# A nanobody against an NlpC/P60 family protein from Paraburkholderia sp. BL18I3N2

Target sequence: MIDRTRDAKDYGQSLMSAGFYEVNSAYLTKGDVVVIHPIANHPAGHMAMFDGQIWVSDFKQYHGFYPNQEYRTVQPPYKIYRHN

Starting nanobody, numbered sequentially along the chain: QVQLVESGGGSVQAGGSLRLSCAASGTTISRYPIGWFRQAPGKEREGVAALFSALGKTYYADSVKGRFTVSLDNAKNTVYLQMNSLKPEDTALYYCAAGKTLFGKGLRESEYGYWGQGTQVTVSA

This is the structural model for those sequences.
């Protein structure tokens, strides 16, 4: 169960405790979760889930898992997690 | 199994435009990076353009920058290559391919594992 009061950057440990594992494969699967490092104006980082076609957070992300242009310019590190 | 089918090739005079389509079946095309490659007679296959939709990132070879645009239509499960201001040197067999990794340079042939059969583009002077 993901704790919604925590910063997105910290969710990797919670995801792994919930049975997710880190994914290195090229292709994506419905339910994959990305955890993205902070940038200057977004110190909590970002988290989104692949719905099978696009990435979704509190809104639909039609341009990939980076949620806006600032993120797409900076391209901070990320990890992708998948549940068994 | 990923199946990719290119279409939209043809003959056009220099300065003209064409739009190539890369339609996927057996999978959702946005699950993968999609690259466009081309091979002219007697030359090695070269990367032309790529869309890494998960990253929101596009790559273009210097020779096509500003003339070609890659895009995705999720509803049609299709990636397009819009080719404007075509030149005779753009003449080639064009392939689309699905990537094996989210990491890498975007236009390196070795980073792609599933390939279409190709569609011919011929640009006359």
């Amino acid at each position: 169960m993901i704790d919604r009061t925590r910063d997105a950057k910290d969710y990797g440990q919670s995801l792994m405790s919930a049975g997710f594992y880190e994914v290195n494969s090229a292709y994506l699967t419905k339910g994959d979760v990305v955890v993205i490092h902070p940038i200057a104006n977004h110190p909590a980082g970002h988290m989104a889930m692949f719905d099978g076609q696009i990435w979704v957070s509190d809104f639909k992300q039609y341009h990939g898992f980076y949620p806006n242009q600032e993120y797409r310019t900076v391209q901070p590190p990320y990890k992708i997690y998948r549940h068994n | 199994q990923v199946q990719l089918v290119e279409s939209g090739g043809g003959s056009v005079q220099a300065g003209g435009s064409l739009r190539l389509s890369c339609a996927a079946s057996g999978t959702t095309i946005s699950r993968y990076p999609i690259g466009w490659f081309r091979q002219a007679p007697g030359k090695e296959r070269e990367g032309v353009a790529a869309l890494f939709s998960a990253l929101g990132k596009t790559y273009y070879a210097d020779s096509v920058k500003g003339r070609f645009t890659v895009s995705l239509d999720n509803a049609k499960n299709t990636v397009y290559l819009q080719m404007n201001s075509l030149k005779p040197e753009d003449t080639a067999l064009y392939y689309c391919a699905a990537g094996k990794t989210l990491f890498g340079k975007g236009l390196r042939e070795s980073e792609y594992g599933y390939w279409g059969q190709g569609t011919q583009v011929t640009v006359s002077a």

Every structure and binding outcome here comes from computation, not from experiment.

## The CDR3 and CDR1 contacts

Q: Round 1 swaps F103L in the binder's CDR3, where the phenylalanine rests against target Y78. Is predicted binding better after the swap, or not?

A: Better, yes, and the variant becomes the baseline. L103 only grazes target Y78, so the contacts do not explain the gain.

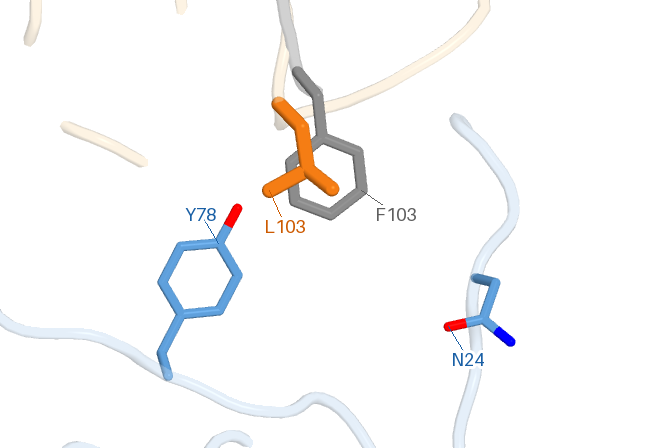
F103L beside target N24 and Y78, with the old side chain in gray, the new one in orange and target residues in blue. These views use one predicted model apiece and draw its polar contacts as dashes; the description keeps to bonds found in a majority of the models.

Q: Binder R31, in CDR1, hydrogen-bonds to the backbone of target L28 and lies against target L28 and F50. Is R31N, in round 2, likely to strengthen binding?

A: No, it probably weakens it greatly, and the baseline stands. No reliable complex emerges. A short polar amide may be a poor substitute for arginine's hydrocarbon stem beside these hydrophobic residues.

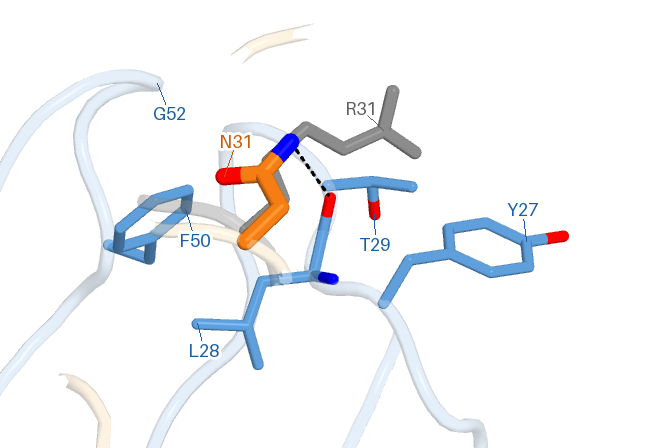
R31N near target Y27, L28 and F50.

## CDR2 and the surface around target F65 and Y78

Q: Round 3 makes L55Q+G56D in CDR2. Binder L55 sits against target F65 and Y78, while G56 skims target H63, G64 and R72. Is the variant predicted to bind more tightly than the baseline?

A: Yes, it is modelled as tighter, and both swaps carry forward. Q55 keeps the F65 contact and hydrogen-bonds to Y78, which leucine's side chain cannot do. D56 settles against H63. Either swap, or both, could account for the gain.

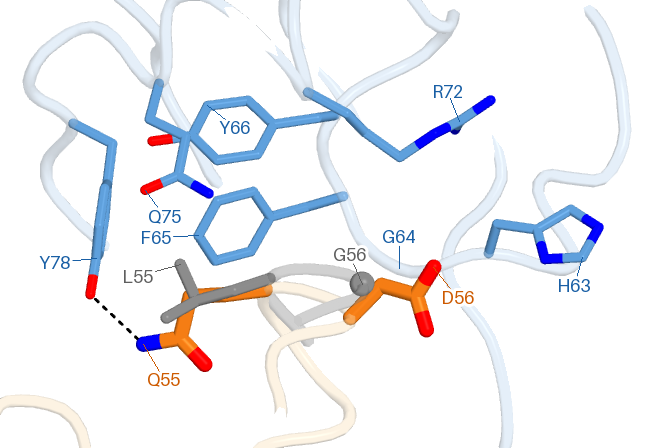
L55Q+G56D among target H63, F65, R72 and Y78.

Q: Binder D56 leans on target H63. Is computed binding better after D56N in round 4, or not?

A: Not better; it is about the same, so D56 stays. N56 touches target H63 and R72. A neutral residue of similar shape does as well, suggesting that the negative charge is not essential.

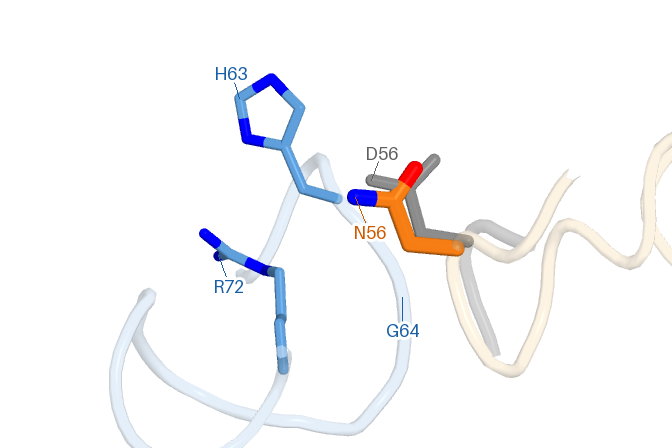
D56N beside target H63, G64 and R72.

Q: Binder L103, in CDR3, contacts target Y78 in the current baseline. Is L103S, in round 5, likely to strengthen binding?

A: No, it is probably neutral, and L103 is kept. Serine makes only glancing contact with Y78, so the leucine seems to contribute little at this stage.

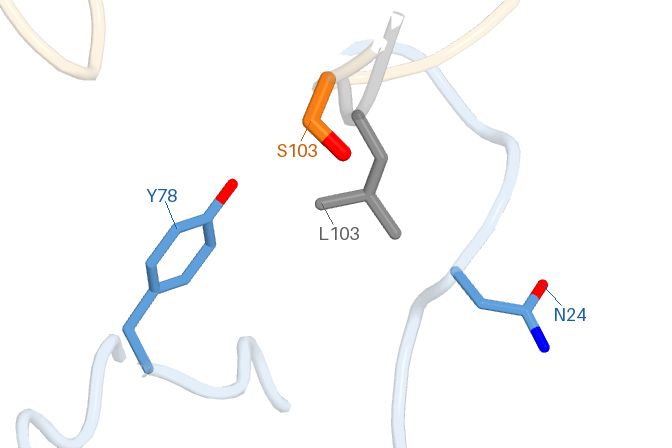
L103S near target N24 and Y78.

## CDR1 and its neighbouring loops

Q: Round 6 tries S30M+D56Q. Binder S30, in CDR1, hydrogen-bonds to the backbone of target Q53, and D56 rests on target H63. Is the variant expected to bind more tightly than the baseline?

A: No; predicted binding is far weaker, with no dependable docking, and neither swap is kept. Methionine lacks serine's hydroxyl, a plausible cause, but the longer glutamine at 56 may also matter.

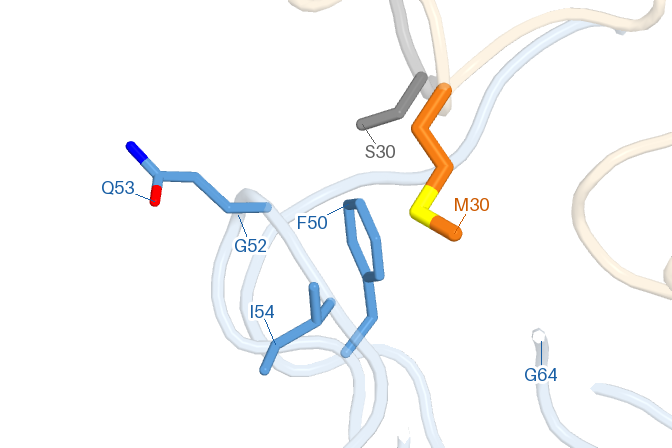
S30M near target F50, G52 and Q53.

Q: Round 7 pairs S30G+L103M, changing the binder residues that meet the backbone of target Q53 and the ring of target Y78. Is predicted binding better, or not?

A: It is much worse, and the baseline stays. The model cannot place the binder with confidence. Position 103 has just tolerated serine, so suspicion falls on losing the S30 hydroxyl, though neither swap is tested alone.

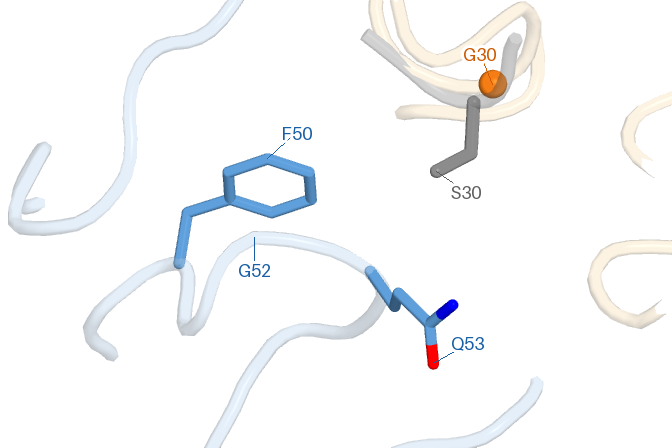
S30G beside target F50, G52 and Q53.

Q: Round 8 makes R31Y+T101V. Binder R31 bonds to target L28 and touches F50, while T101, in CDR3, brushes target N24, S25 and A26. Is the pair likely to strengthen binding?

A: No, it probably weakens it severely, and both swaps are dropped. No trustworthy arrangement is found. A rigid ring may fit poorly at 31, or the threonine hydroxyl may be missed.

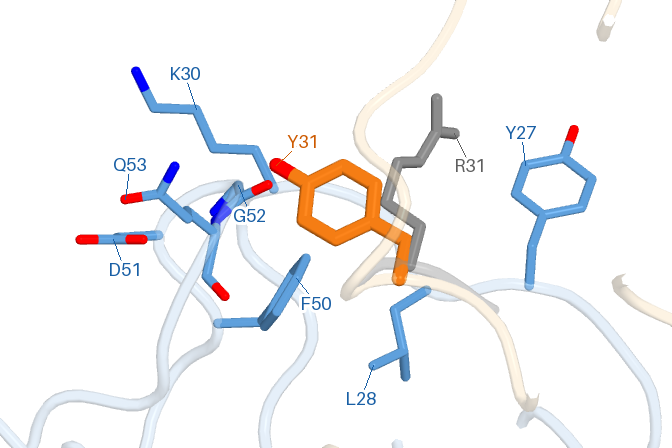
R31Y near target Y27, L28, F50 and G52.

## CDR3 along the target's V23 to L28 loop

Q: Binder L102 nestles against target A26 and L28. Is the L102I variant of round 9 predicted to bind more tightly than the baseline?

A: Yes, it is computed to be tighter and becomes the baseline. I102 forms a backbone-to-backbone hydrogen bond with target A26 and lies against L28 and I80. Binder D56 also gains contact with target R72. Isoleucine's branch near the backbone may favor an extended shape that lines up the new bond.

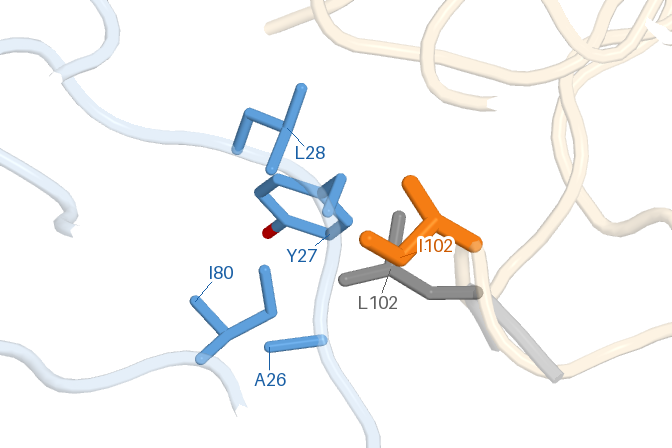
L102I among target A26, L28 and I80.

Q: Round 10 tries T101L+I102V. Binder T101 now touches target S25 and A26 and hydrogen-bonds to the A26 backbone, while I102 holds target A26, L28 and I80. Is modelled binding better, or not?

A: It is far worse, with no convincing complex, so the baseline stays. Leucine removes a hydroxyl and valine shortens the reach toward I80; either could be responsible.

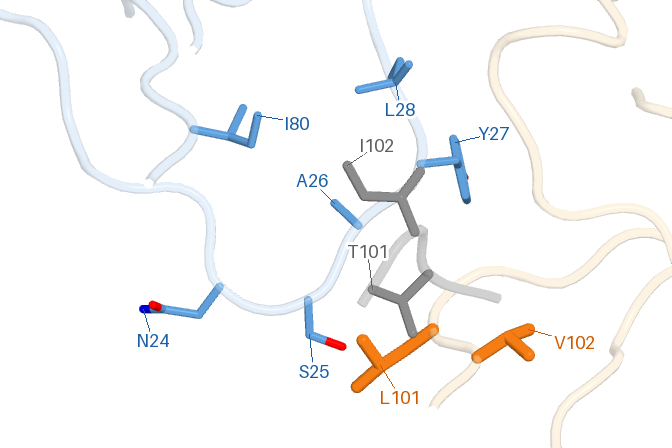
T101L+I102V along target S25, A26, L28 and I80.

Q: Round 11 makes A54I+L103W. Binder A54, in CDR2, touches target F65 and shares a backbone hydrogen bond with it, while L103 meets target N24 and Y78. Is the pair likely to strengthen binding?

A: No, it probably weakens it greatly, and neither swap is kept. The binder's placement becomes uncertain. Both swaps add bulk, so crowding at either site is plausible.

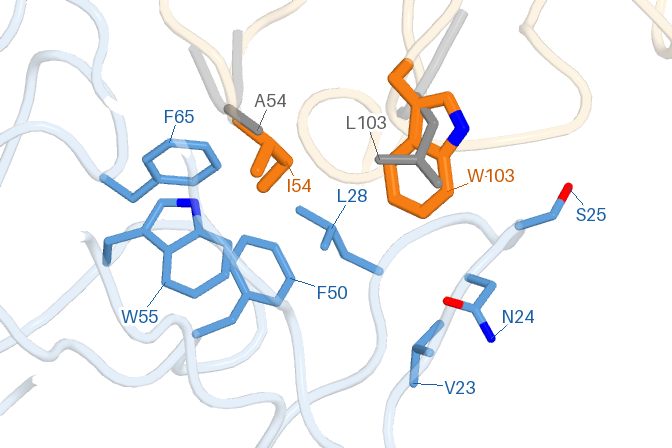
A54I+L103W near target N24, L28, W55 and F65.

Q: Round 12 combines R31A+L103F. Binder R31 bonds to the backbone of target L28 and rests on L28 and F50; L103 touches target N24 and Y78. Is the variant predicted to bind more tightly than the baseline?

A: Yes, predicted binding is tighter, and both swaps carry forward. A31 keeps the backbone-to-backbone bond and both packing contacts. F103 spreads across target V23, N24, S25, Y78 and I80. Binder T28 gains contact and a hydrogen bond with target G52, and binder K100 pairs backbones with target Y27. The loops seem to seat more closely, but this round cannot divide the credit.

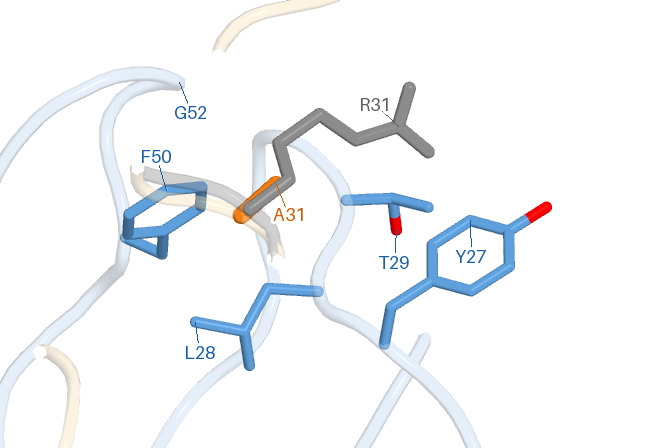
R31A beside target Y27, L28 and F50.

Q: Binder F103 now covers target V23, N24, S25, Y78 and I80. Is predicted binding better after F103L in round 13, or not?

A: It is much worse, so F103 stays. Leucine reaches only target N24 and Y78. Binder K100 and T101 lose their hydrogen bonds to target Y27 and A26, and binder T28 stops packing against target G52. The same swap helps in round 1, so the ring's value appears to depend on its surroundings, which now include A31 and I102.

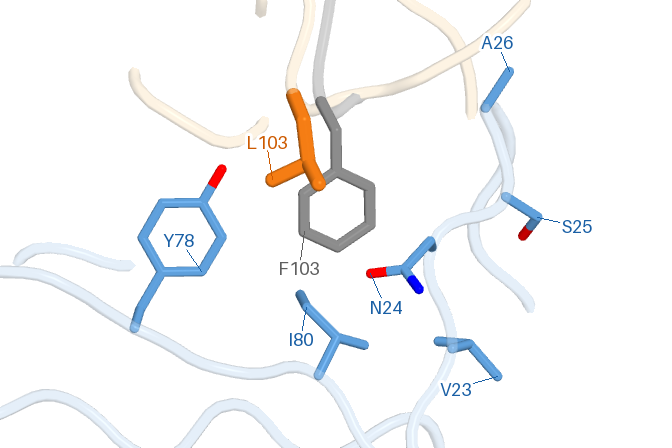
F103L among target V23, N24, S25, Y78 and I80.

Q: Round 14 puts F103V at the same binder site, where the ring spans the target's V23 loop, Y78 and I80. Is it likely to strengthen binding?

A: No, it probably weakens it sharply, and F103 remains. Valine makes no lasting target contact. Binder P33 and A54 pick up target A26 and W55, but the K100 backbone bond goes, as does the packing of binder T28 and T101 on target G52 and S25. Valine is presumably too short to anchor CDR3 here.

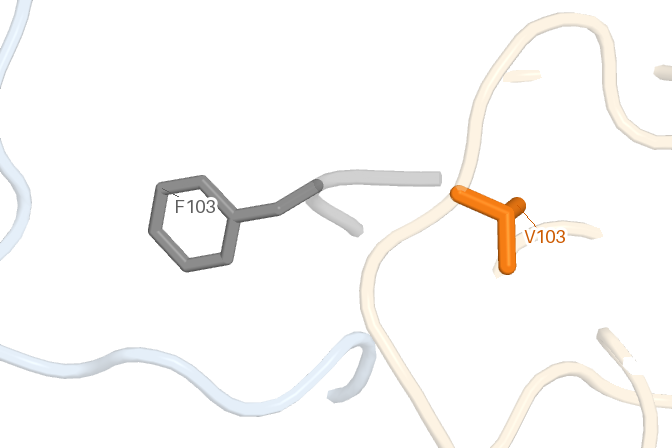
F103V, with no target residue near enough to be drawn.

## The CDR2 backbone and the CDR1 side chains

Q: Binder A54 lies against target F65, with their backbones hydrogen-bonded. Is the A54R variant of round 15 expected to bind more tightly than the baseline?

A: No; computed binding is far weaker, with no reliable docking, and A54 stays. Such a close backbone approach probably leaves little room for a large side chain, which would also fit the A54I result.

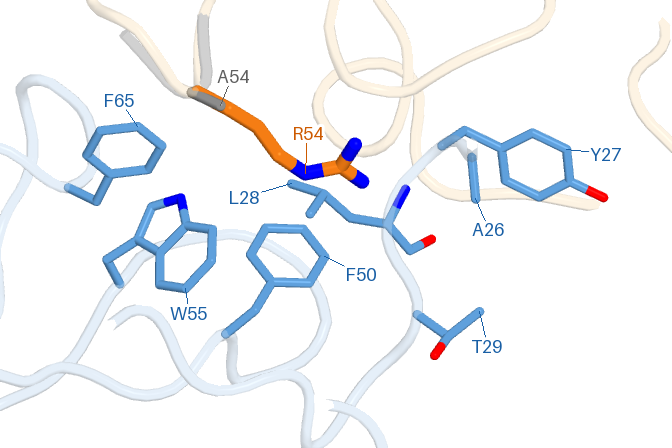
A54R near target L28, F50, W55 and F65.

Q: Binder S30 hydrogen-bonds to the backbone of target Q53. Is predicted binding better after S30T in round 16, or not?

A: Not better; it is essentially unchanged, and S30 is kept. Threonine makes the same bond, supporting the idea that the hydroxyl is what counts.

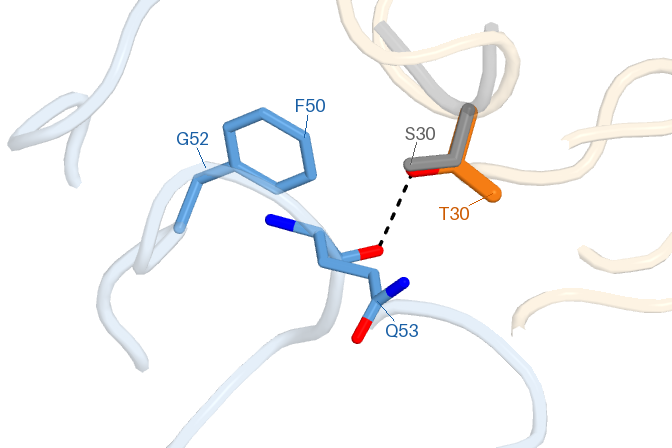
S30T beside target F50, G52 and Q53.

Q: Binder Y32, in CDR1, rests against target Y27. Is Y32W, in round 17, likely to strengthen binding?

A: No, it probably weakens it greatly, so Y32 stays. Tryptophan still meets Y27, but the binder shifts and its T28 loses hold of target G52 and Q53. The larger ring may push CDR1 out of position.

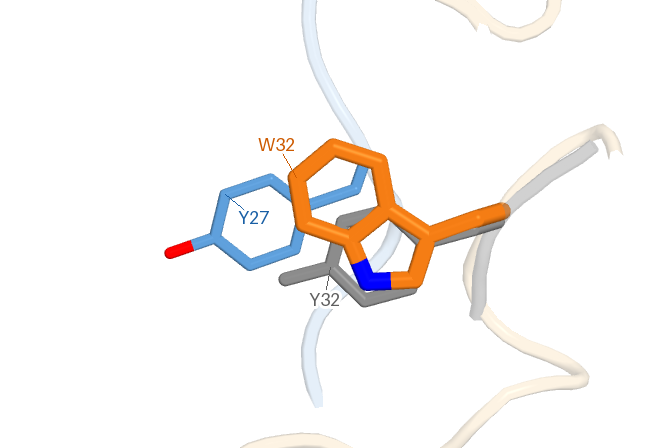
Y32W against target Y27.

Q: Binder A31 pairs backbones with target L28 and touches L28 and F50. Is the A31L variant of round 18 predicted to bind more tightly than the baseline?

A: No; modelled binding is far weaker, no credible complex forms, and A31 stays. Size alone cannot explain this, since arginine is tolerated earlier. Leucine, asparagine and tyrosine all branch at the gamma carbon and may crowd a spot that arginine's slender stem can pass through.

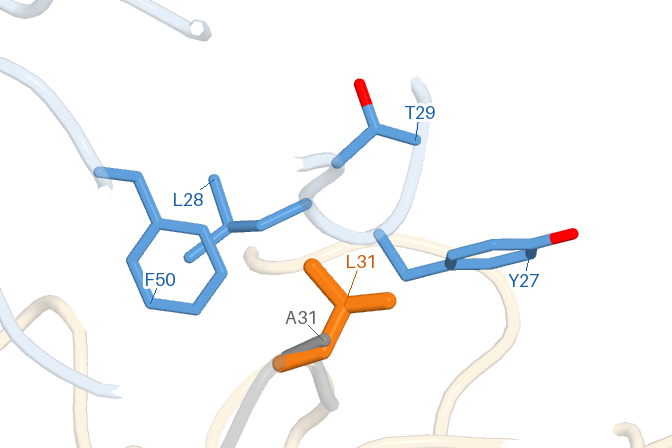
A31L near target Y27, L28 and F50.

## What this target wants

The best design is the round 12 baseline, which carries R31A+L55Q+G56D+L102I. It is predicted to bind far better than the starting nanobody, with a confidently modelled interface.

Final sequence: QVQLVESGGGSVQAGGSLRLSCAASGTTISAYPIGWFRQAPGKEREGVAALFSAQDKTYYADSVKGRFTVSLDNAKNTVYLQMNSLKPEDTALYYCAAGKTIFGKGLRESEYGYWGQGTQVTVSA

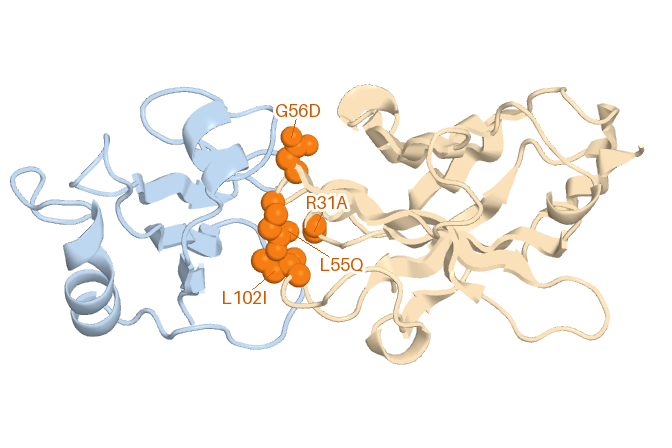
The whole final complex, with the target in pale blue, the binder in pale orange and the side chains that differ from the start as orange spheres.

The predictions favor a binder that fits closely against the target's exposed backbone. Binder A31, K100, T101 and I102 hydrogen-bond along target A26 to L28, binder T28, S30 and framework N74 hold target G52 and Q53, and binder A54 pairs with target F65.

In CDR1, they favor serine or threonine at 30, alanine at 31 when paired with F103, and tyrosine at 32. In CDR2, they favor alanine at 54, with a glutamine at 55 that reaches target Y78 and either aspartate or asparagine at 56. In CDR3, they favor keeping threonine at 101, with isoleucine at 102 and, in this final setting, phenylalanine at 103 covering target Y78 and I80.

They argue against asparagine or leucine at binder position 31, tryptophan at 32, arginine at 54, and leucine or valine at 103 in the final design. Removing the hydroxyl at 30 or 101 also looks risky, although those swaps are only tested alongside others.